The target was a bacterial ureidoglycolate hydrolase: MADSKYGKYIISNPMVADPDSSQGEGIKGVTFPNEIFMNASLVKGCPMLVDIGWHFTIPDPDPVELTHFHDFDTVLCFVGSDPKNPSNLGAELEMQLGDEKHMLTRTCAIFIPKGLDHCPLIHRSVDRPYLQIGFAIYDKDQTQ

The starting nanobody, numbered sequentially along its chain as the target is, was: EVQLVESGGGLVQAGGSLRLSCVASGITVSRRRMAWYRQPPGNERDWVATIYFGAIAYADSVKGRFTVSRDNAKNTLYLQMNSLEPEDTATYYCWDAFGFIWGQGTLVTVSS

Computed backbone of the complex, before any changes:
Amino acid sequence: MADSKYGKYIISNPMVADPDSSQGEGIKGVTFPNEIFMNASLVKGCPMLVDIGWHFTIPDPDPVELTHFHDFDTVLCFVGSDPKNPSNLGAELEMQLGDEKHMLTRTCAIFIPKGLDHCPLIHRSVDRPYLQIGFAIYDKDQTQ
Amino acid sequence: EVQLVESGGGLVQAGGSLRLSCVASGITVSRRRMAWYRQPPGNERDWVATIYFGAIAYADSVKGRFTVSRDNAKNTLYLQMNSLEPEDTATYYCWDAFGFIWGQGTLVTVSS
């Protein structure tokens, strides 16, 4: 809007697909590509990447991501939605970090340093929706 | 250095087809969240489609008409555009979400 000074800093829903789309392979049970996505290419001056997605049920397909690594550091957050017990994730997830498999059943955060192989993330159960939030901070050289 | 180079744009009649290409260097497209965006004249960039590993999603306005694919051997992302409409007139951009990278764009003009 022409009279908004700070509206350019707000992203509500930059990439949302109809989960019932017949195009491509899609992912059922999660918001895809993102509920919220922000980085400097979408909001000038943003120093990091923020990626937010709901997981309502076990994704189809699952896993979404195969084993990979990045040339940037990340933090992944898995946040439960039970107002009576917010520390309970409401899901059982198996997360691979390097050569280790870790079971996640509680609200938590994982630091993944650049270069560390991670995933697949496999959903053993999803009894209540949970929120997955990803953060990344890039060196200047990585954005050039 | 990461670079994305779009090509394949041009002038086409309504109902026609075009295939856009995005050749990437400095990244591996099969491991990145890649997208197509478009910017109609005088407007903001609009999301068109995203591909990430085996998952693909499209904006409602292009469903059934546009198809994203990639050729991993050529490190290239494609956008097949069928049944083009004048409203599809825009500069089309390839985007790497993880690298803050836009390509330079390729202009598509759809005449009635």

All structures and outcomes here were computed, and none was checked by experiment.

The first design substituted G54→R in the binder's CDR2 and came out ahead of the starting sequence in the prediction. The glycine had only grazed target E25, whereas the arginine lay against target P61 and hydrogen-bonded to the backbone of P63. A long side chain with a polar tip probably helped by reaching a loop that glycine could not. This design became the reference, the running best on which further substitutions were made.

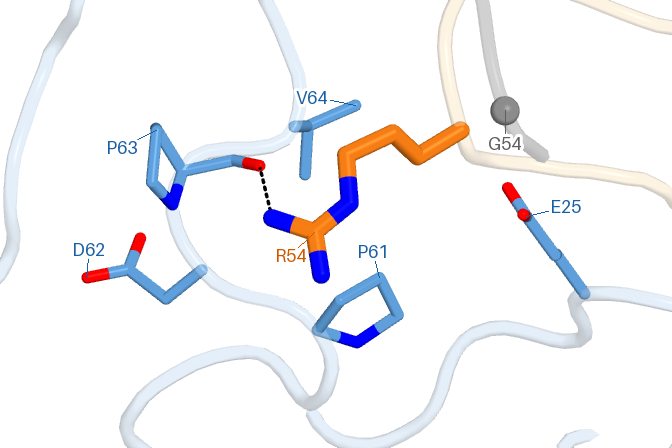
G54→R beside target E25 and P61 to V64, with the old side chain in gray, the new one in orange and target residues in blue. These views use one predicted model apiece and draw its polar contacts as dashes; the description keeps to bonds found in a majority of the models.

F100→L, in CDR3, finished about level with the reference. The phenylalanine had rested on target T143, and the leucine touched Y138 and Q142 as well, while binder T50 lost its contact with target F32. An aromatic ring seemed unnecessary at position 100, but the exchange brought no net benefit and was not kept.

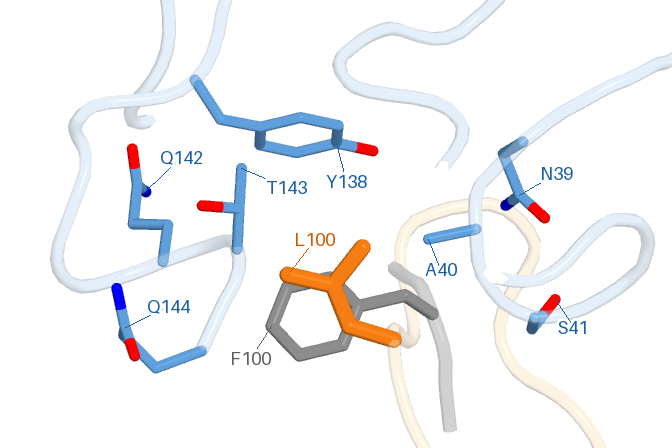
F100→L with target Y138, Q142 and T143 among the surrounding residues.

Combining Y52→D in CDR2 with F98→G in CDR3 put the next design far behind. In the reference, binder Y52 had packed against target F32 and E65 and hydrogen-bonded to the latter. Binder F98 had sat among target L49, H70 and F72, with a backbone hydrogen bond to Y138. The variant could not be placed reliably on the target. Removing both rings, and putting an acid near E65, were plausible causes, though neither substitution could be blamed alone.

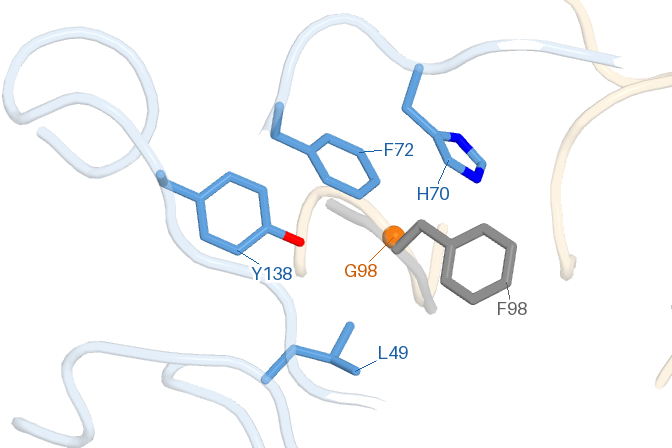
F98→G overlaid on the reference pose, with target L49, H70, F72 and Y138.

A design carrying I56→T and F98→Q also fell far behind in the prediction. Binder I56 had contacted target E25 through packing and a hydrogen bond between backbones, but there was no trustworthy model of the new complex to compare. Polar glutamine was probably a poor match for the largely nonpolar patch around F98, although the threonine may have contributed.

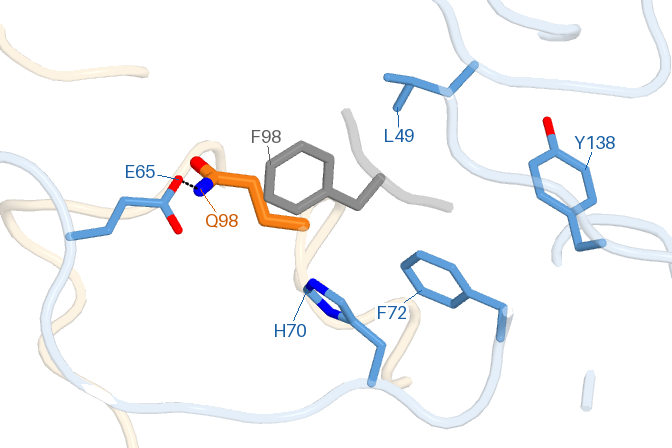
F98→Q shown with target L49, E65, H70, F72 and Y138.

With G99→A in CDR3, the prediction was essentially unchanged. The glycine had been at the edge of contact with target Y138, and the alanine made a backbone hydrogen bond to target N39. There appeared to be room for a methyl group, but the new bond gave no clear advantage, so glycine stayed.

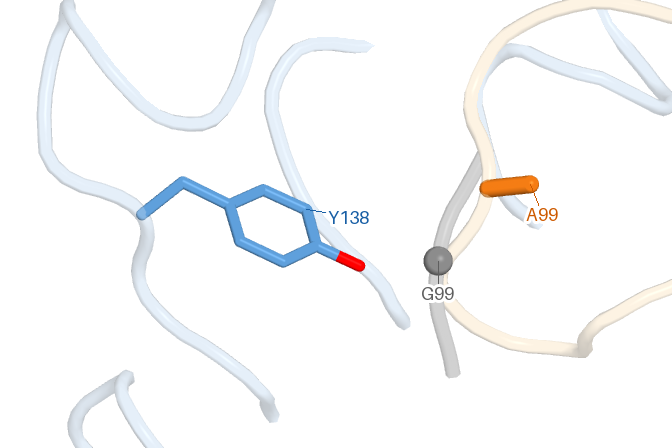
G99→A next to target Y138.

R33→K, in CDR1, came out ahead. Both side chains formed a salt bridge with target D51, but the arginine's hydrogen bond to target N34 gave way to one from the lysine to the backbone of target P33. Lysine's compact charged tip may have fitted this spot better than the broad guanidinium group while still pairing with the acid. The reference now carried R54 and K33.

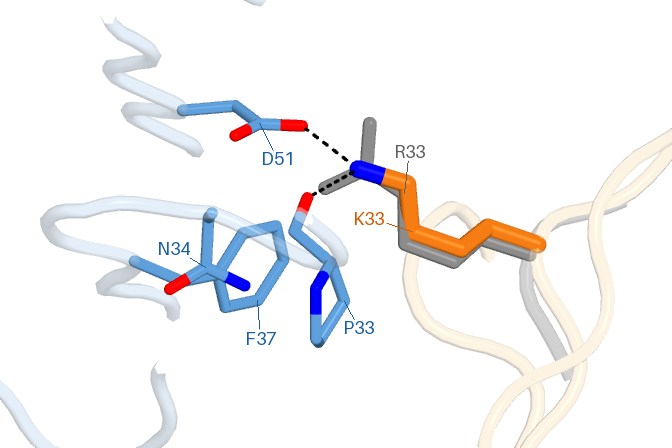
Binder R33→K with target P33, N34, F37 and D51.

Next came R32→S together with F53→M, and the pair moved ahead of the reference. The serine gave up a salt bridge to target D71 and found no steady partner. The methionine kept the phenylalanine's contacts with target E65 and H68, though not L66. Nearby, binder R31 began packing on target F69 and hydrogen-bonding to its backbone, and binder R54 gained a main-chain hydrogen bond with target V64.

The less bulky side chains may have let their neighbors settle against this target loop, outweighing the lost salt bridge and some lost packing at binder W47, F100 and W102. Their separate effects were unknown, and both were carried forward.

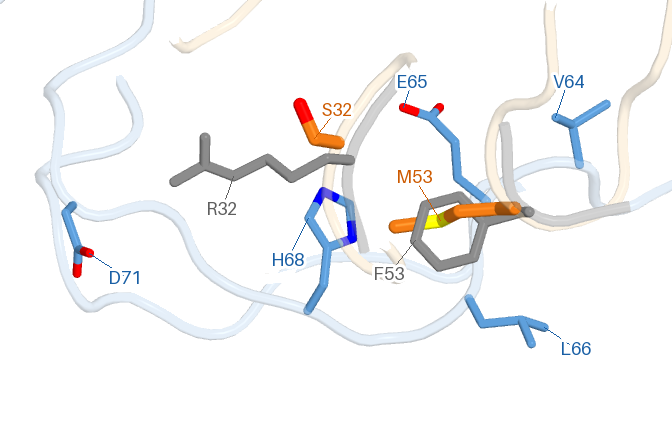
R32→S and F53→M along target V64, E65, L66, H68 and D71.

A55→I with I56→Q, both in CDR2, came out behind. The isoleucine at 55 still touched target I27 and F32, but exchanged V64 for G26 and P61. The glutamine lost the backbone pairing that I56 by then made with target I27. Binder R54 also lost its packing and hydrogen bond with target V64, and binder M53 came off E65. Together the substitutions seemed to shift CDR2 out of its close fit.

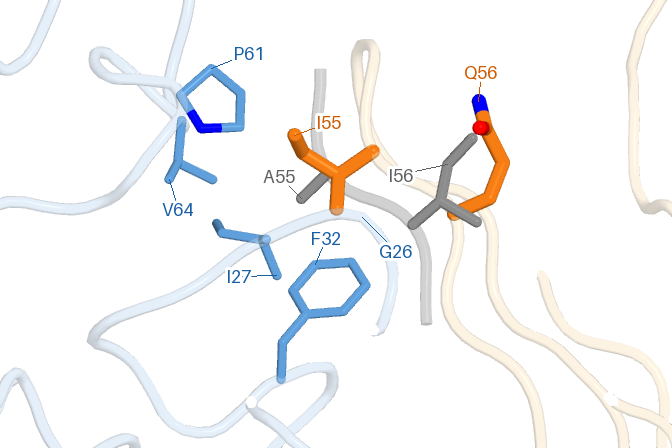
A55→I and I56→Q with target G26, I27, F32, P61 and V64.

The CDR3 substitution A97→L neither gained nor lost appreciable ground. Leucine preserved the packing on target F37 and the backbone hydrogen bond to N39, and additionally reached M15. Binder K33 picked up packing on target F32 and P33, but binder D60 came near the like-charged target D18. These effects may have offset one another, and the reference kept alanine.

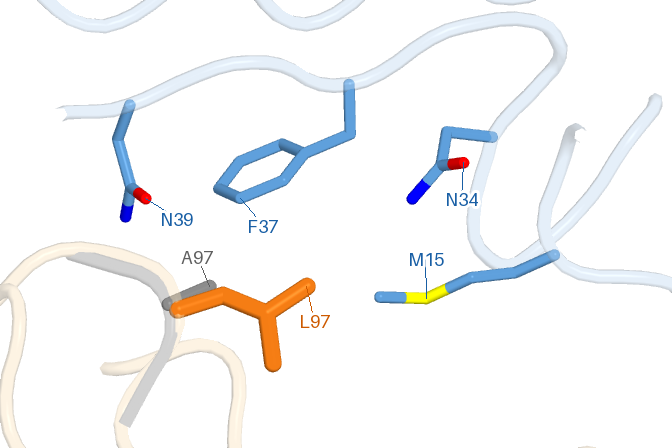
A97→L among target M15, N34, F37 and N39.

A55→G left the design far behind in the prediction. The alanine had nestled among target I27, F32 and V64, and with glycine no dependable binding arrangement emerged. Because this substitution was made alone, it showed how much a single methyl group could matter. Its removal probably both emptied a small hydrophobic space and made the CDR2 backbone more flexible.

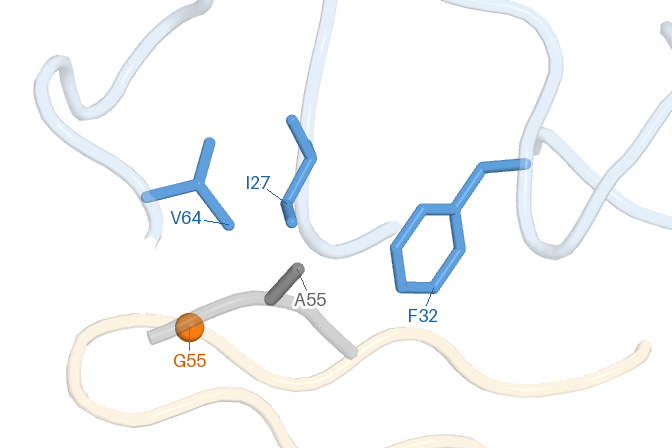
A55→G with target I27, F32 and V64.

Two residues along, A57→W also landed far behind. Alanine had touched just target F32, while tryptophan added G26, P33 and a hydrogen bond to the F32 backbone. Around it, however, binder Y52 lost its hydrogen bond to target E65, and binder T50 and W47 lost packing on target F32 and A17, respectively. The rigid ring apparently made its own contacts at its neighbors' expense.

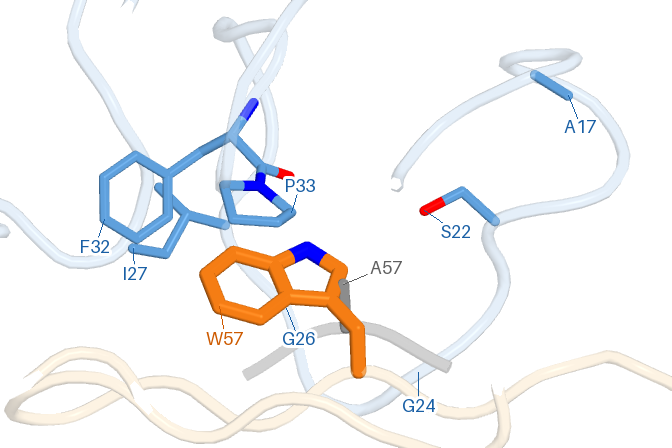
A57→W with target residues including A17, G26, I27, F32 and P33.

At the same position, A57→M ran about even with the reference. Methionine spread across target A17, G26, I27 and F32, and the only loss elsewhere was between binder W95 and target M15. A flexible chain could evidently be accommodated more easily than tryptophan, but it offered no predicted gain and was not retained.

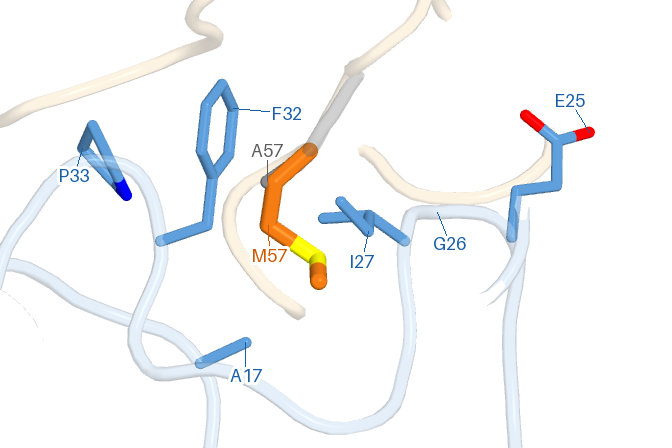
A57→M beside target A17, E25, G26, I27, F32 and P33.

R31→N in CDR1 produced another near tie. Arginine had packed on target H68 and F69 and hydrogen-bonded to the F69 backbone, whereas asparagine only skimmed that stretch. Binder W47 also lost contact with target A17. The contacts did not explain why these losses cost so little. R31 remained in the reference.

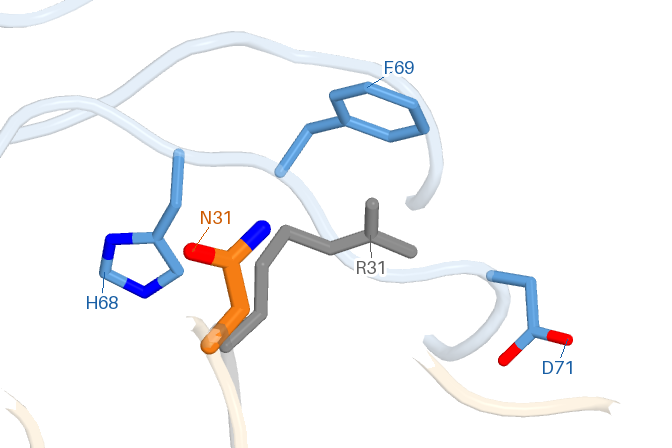
R31→N near target H68, F69 and D71.

The design with T50→N and Y58→L in CDR2 trailed the reference. Asparagine packed on target F32 and P33 as threonine had, while leucine hardly reached target E25, against which the tyrosine had rested. Either the reduced contact at 58 or a more polar group against nonpolar residues at 50 could have been responsible.

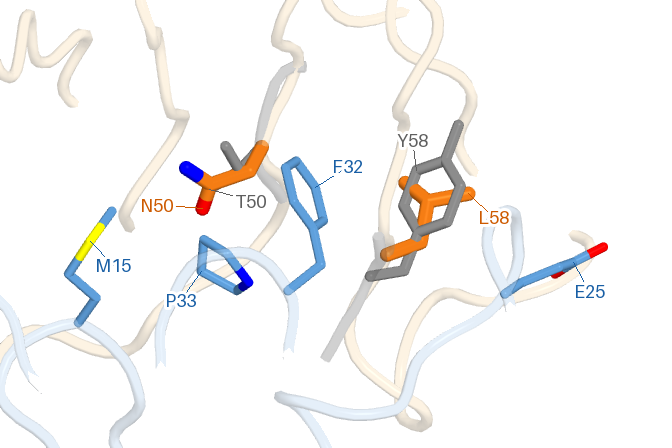
T50→N and Y58→L with target M15, E25, F32 and P33.

R54→W came out behind in the prediction. Tryptophan kept the packing on target P61, V64 and L66 and the hydrogen bond to the P63 backbone, and added packing on I27 and P63. The main-chain bond to V64 disappeared, however, as did contacts from binder R31, Y37 and T50 to target H68, M15 and F32. Taken with the earlier glycine result, this suggested that the position benefited from a long, slender side chain more than from bulk.

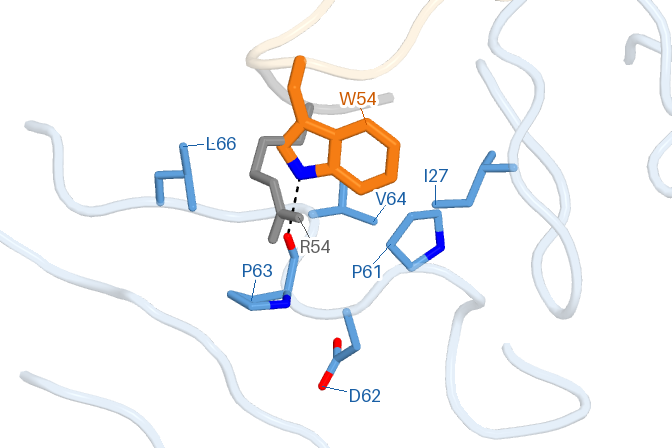
R54→W against target I27, P61 to V64 and L66.

Substituting F98→W in CDR3 set the design behind the reference. The larger ring kept target L49 and F72, reached T74, G134 and A136, and hydrogen-bonded to D51. It no longer touched H70, and binder W95 lost its packing on target L42. Tryptophan may have sat differently enough to disturb CDR3, or intruded on the acid that binder K33 paired with. Phenylalanine stayed.

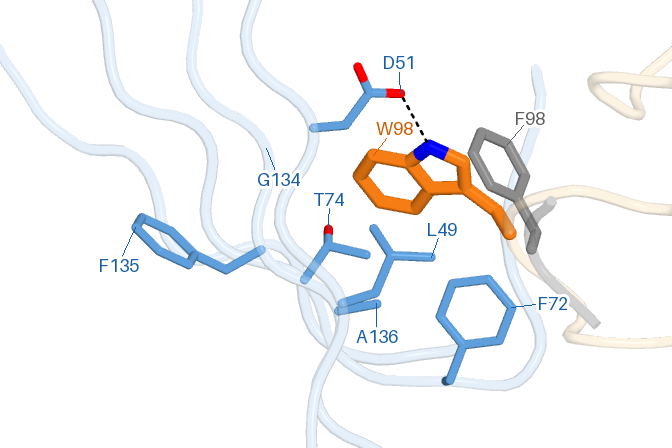
F98→W among target L49, D51, F72, T74, G134 and A136.

V29→I in CDR1, made with F100→M in CDR3, came out ahead. Neither residue at 29 had a steady target contact. Methionine kept target N39 and Y138 and traded L49 for the helical residues Q142 and T143. In the framework, binder W47 regained target M15 and K63 packed on target S21, although D60 again approached target D18. A flexible side chain may have suited position 100, or isoleucine may have supported CDR1 from within, but the pair did not separate these possibilities. Both were kept.

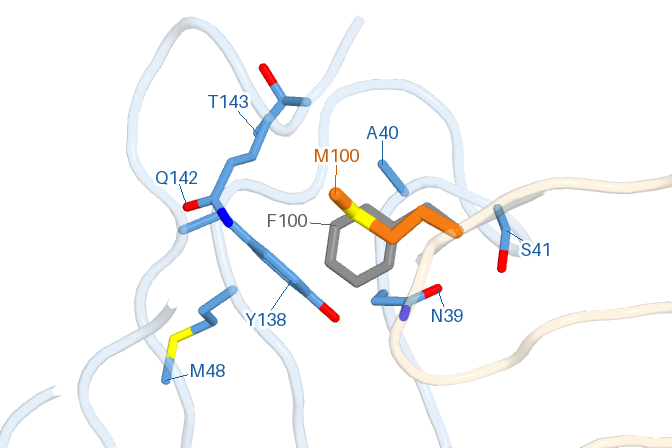
F100→M with target N39, M48, Y138, Q142 and T143 among its neighbors.

That design was the best overall and stood far ahead of the start in the prediction. It carried V29→I, R32→S, R33→K, F53→M, G54→R and F100→M: EVQLVESGGGLVQAGGSLRLSCVASGITISRSKMAWYRQPPGNERDWVATIYMRAIAYADSVKGRFTVSRDNAKNTLYLQMNSLEPEDTATYYCWDAFGMIWGQGTLVTVSS

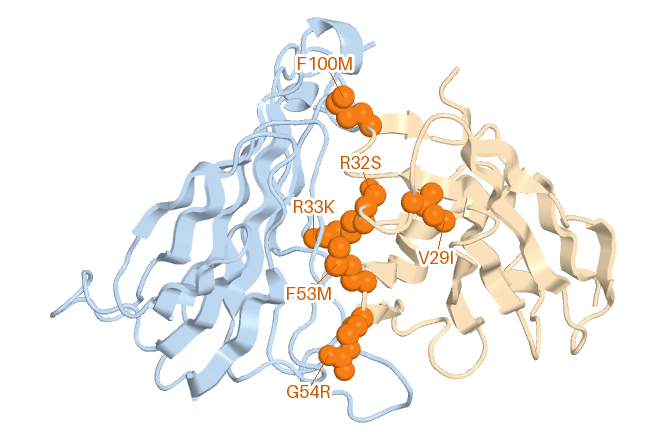
The whole final complex, with the target in pale blue, the binder in pale orange and side chains that differ from the start as orange spheres.

For this target, the predictions favored a CDR2 fitted closely between target I27 and F32 and the loop running from P61 to H68. That meant alanine at binder position 55, a long, flexible hydrogen-bond donor such as arginine at 54, and backbone pairing from 54 and 56 to target V64 and I27. Binder Y52 lay against target F32 and E65, though it was never tested alone. In CDR3, phenylalanine was preferred at 98 for the patch of target L49, H70 and F72, and in CDR1, lysine was preferred to arginine at 33, opposite target D51. Binder W47 and W95 covered the area around target M15 and were never varied.

There was more latitude at binder positions 31, 97, 99 and 100, while I29, S32, M53 and M100 were favored only as members of pairs. The predictions argued against glycine at 55, against tryptophan at 54, 57 or 98, and, on paired evidence, against a tiny or polar residue at 98. Added contacts from a larger side chain tended not to pay when the neighboring residues lost theirs.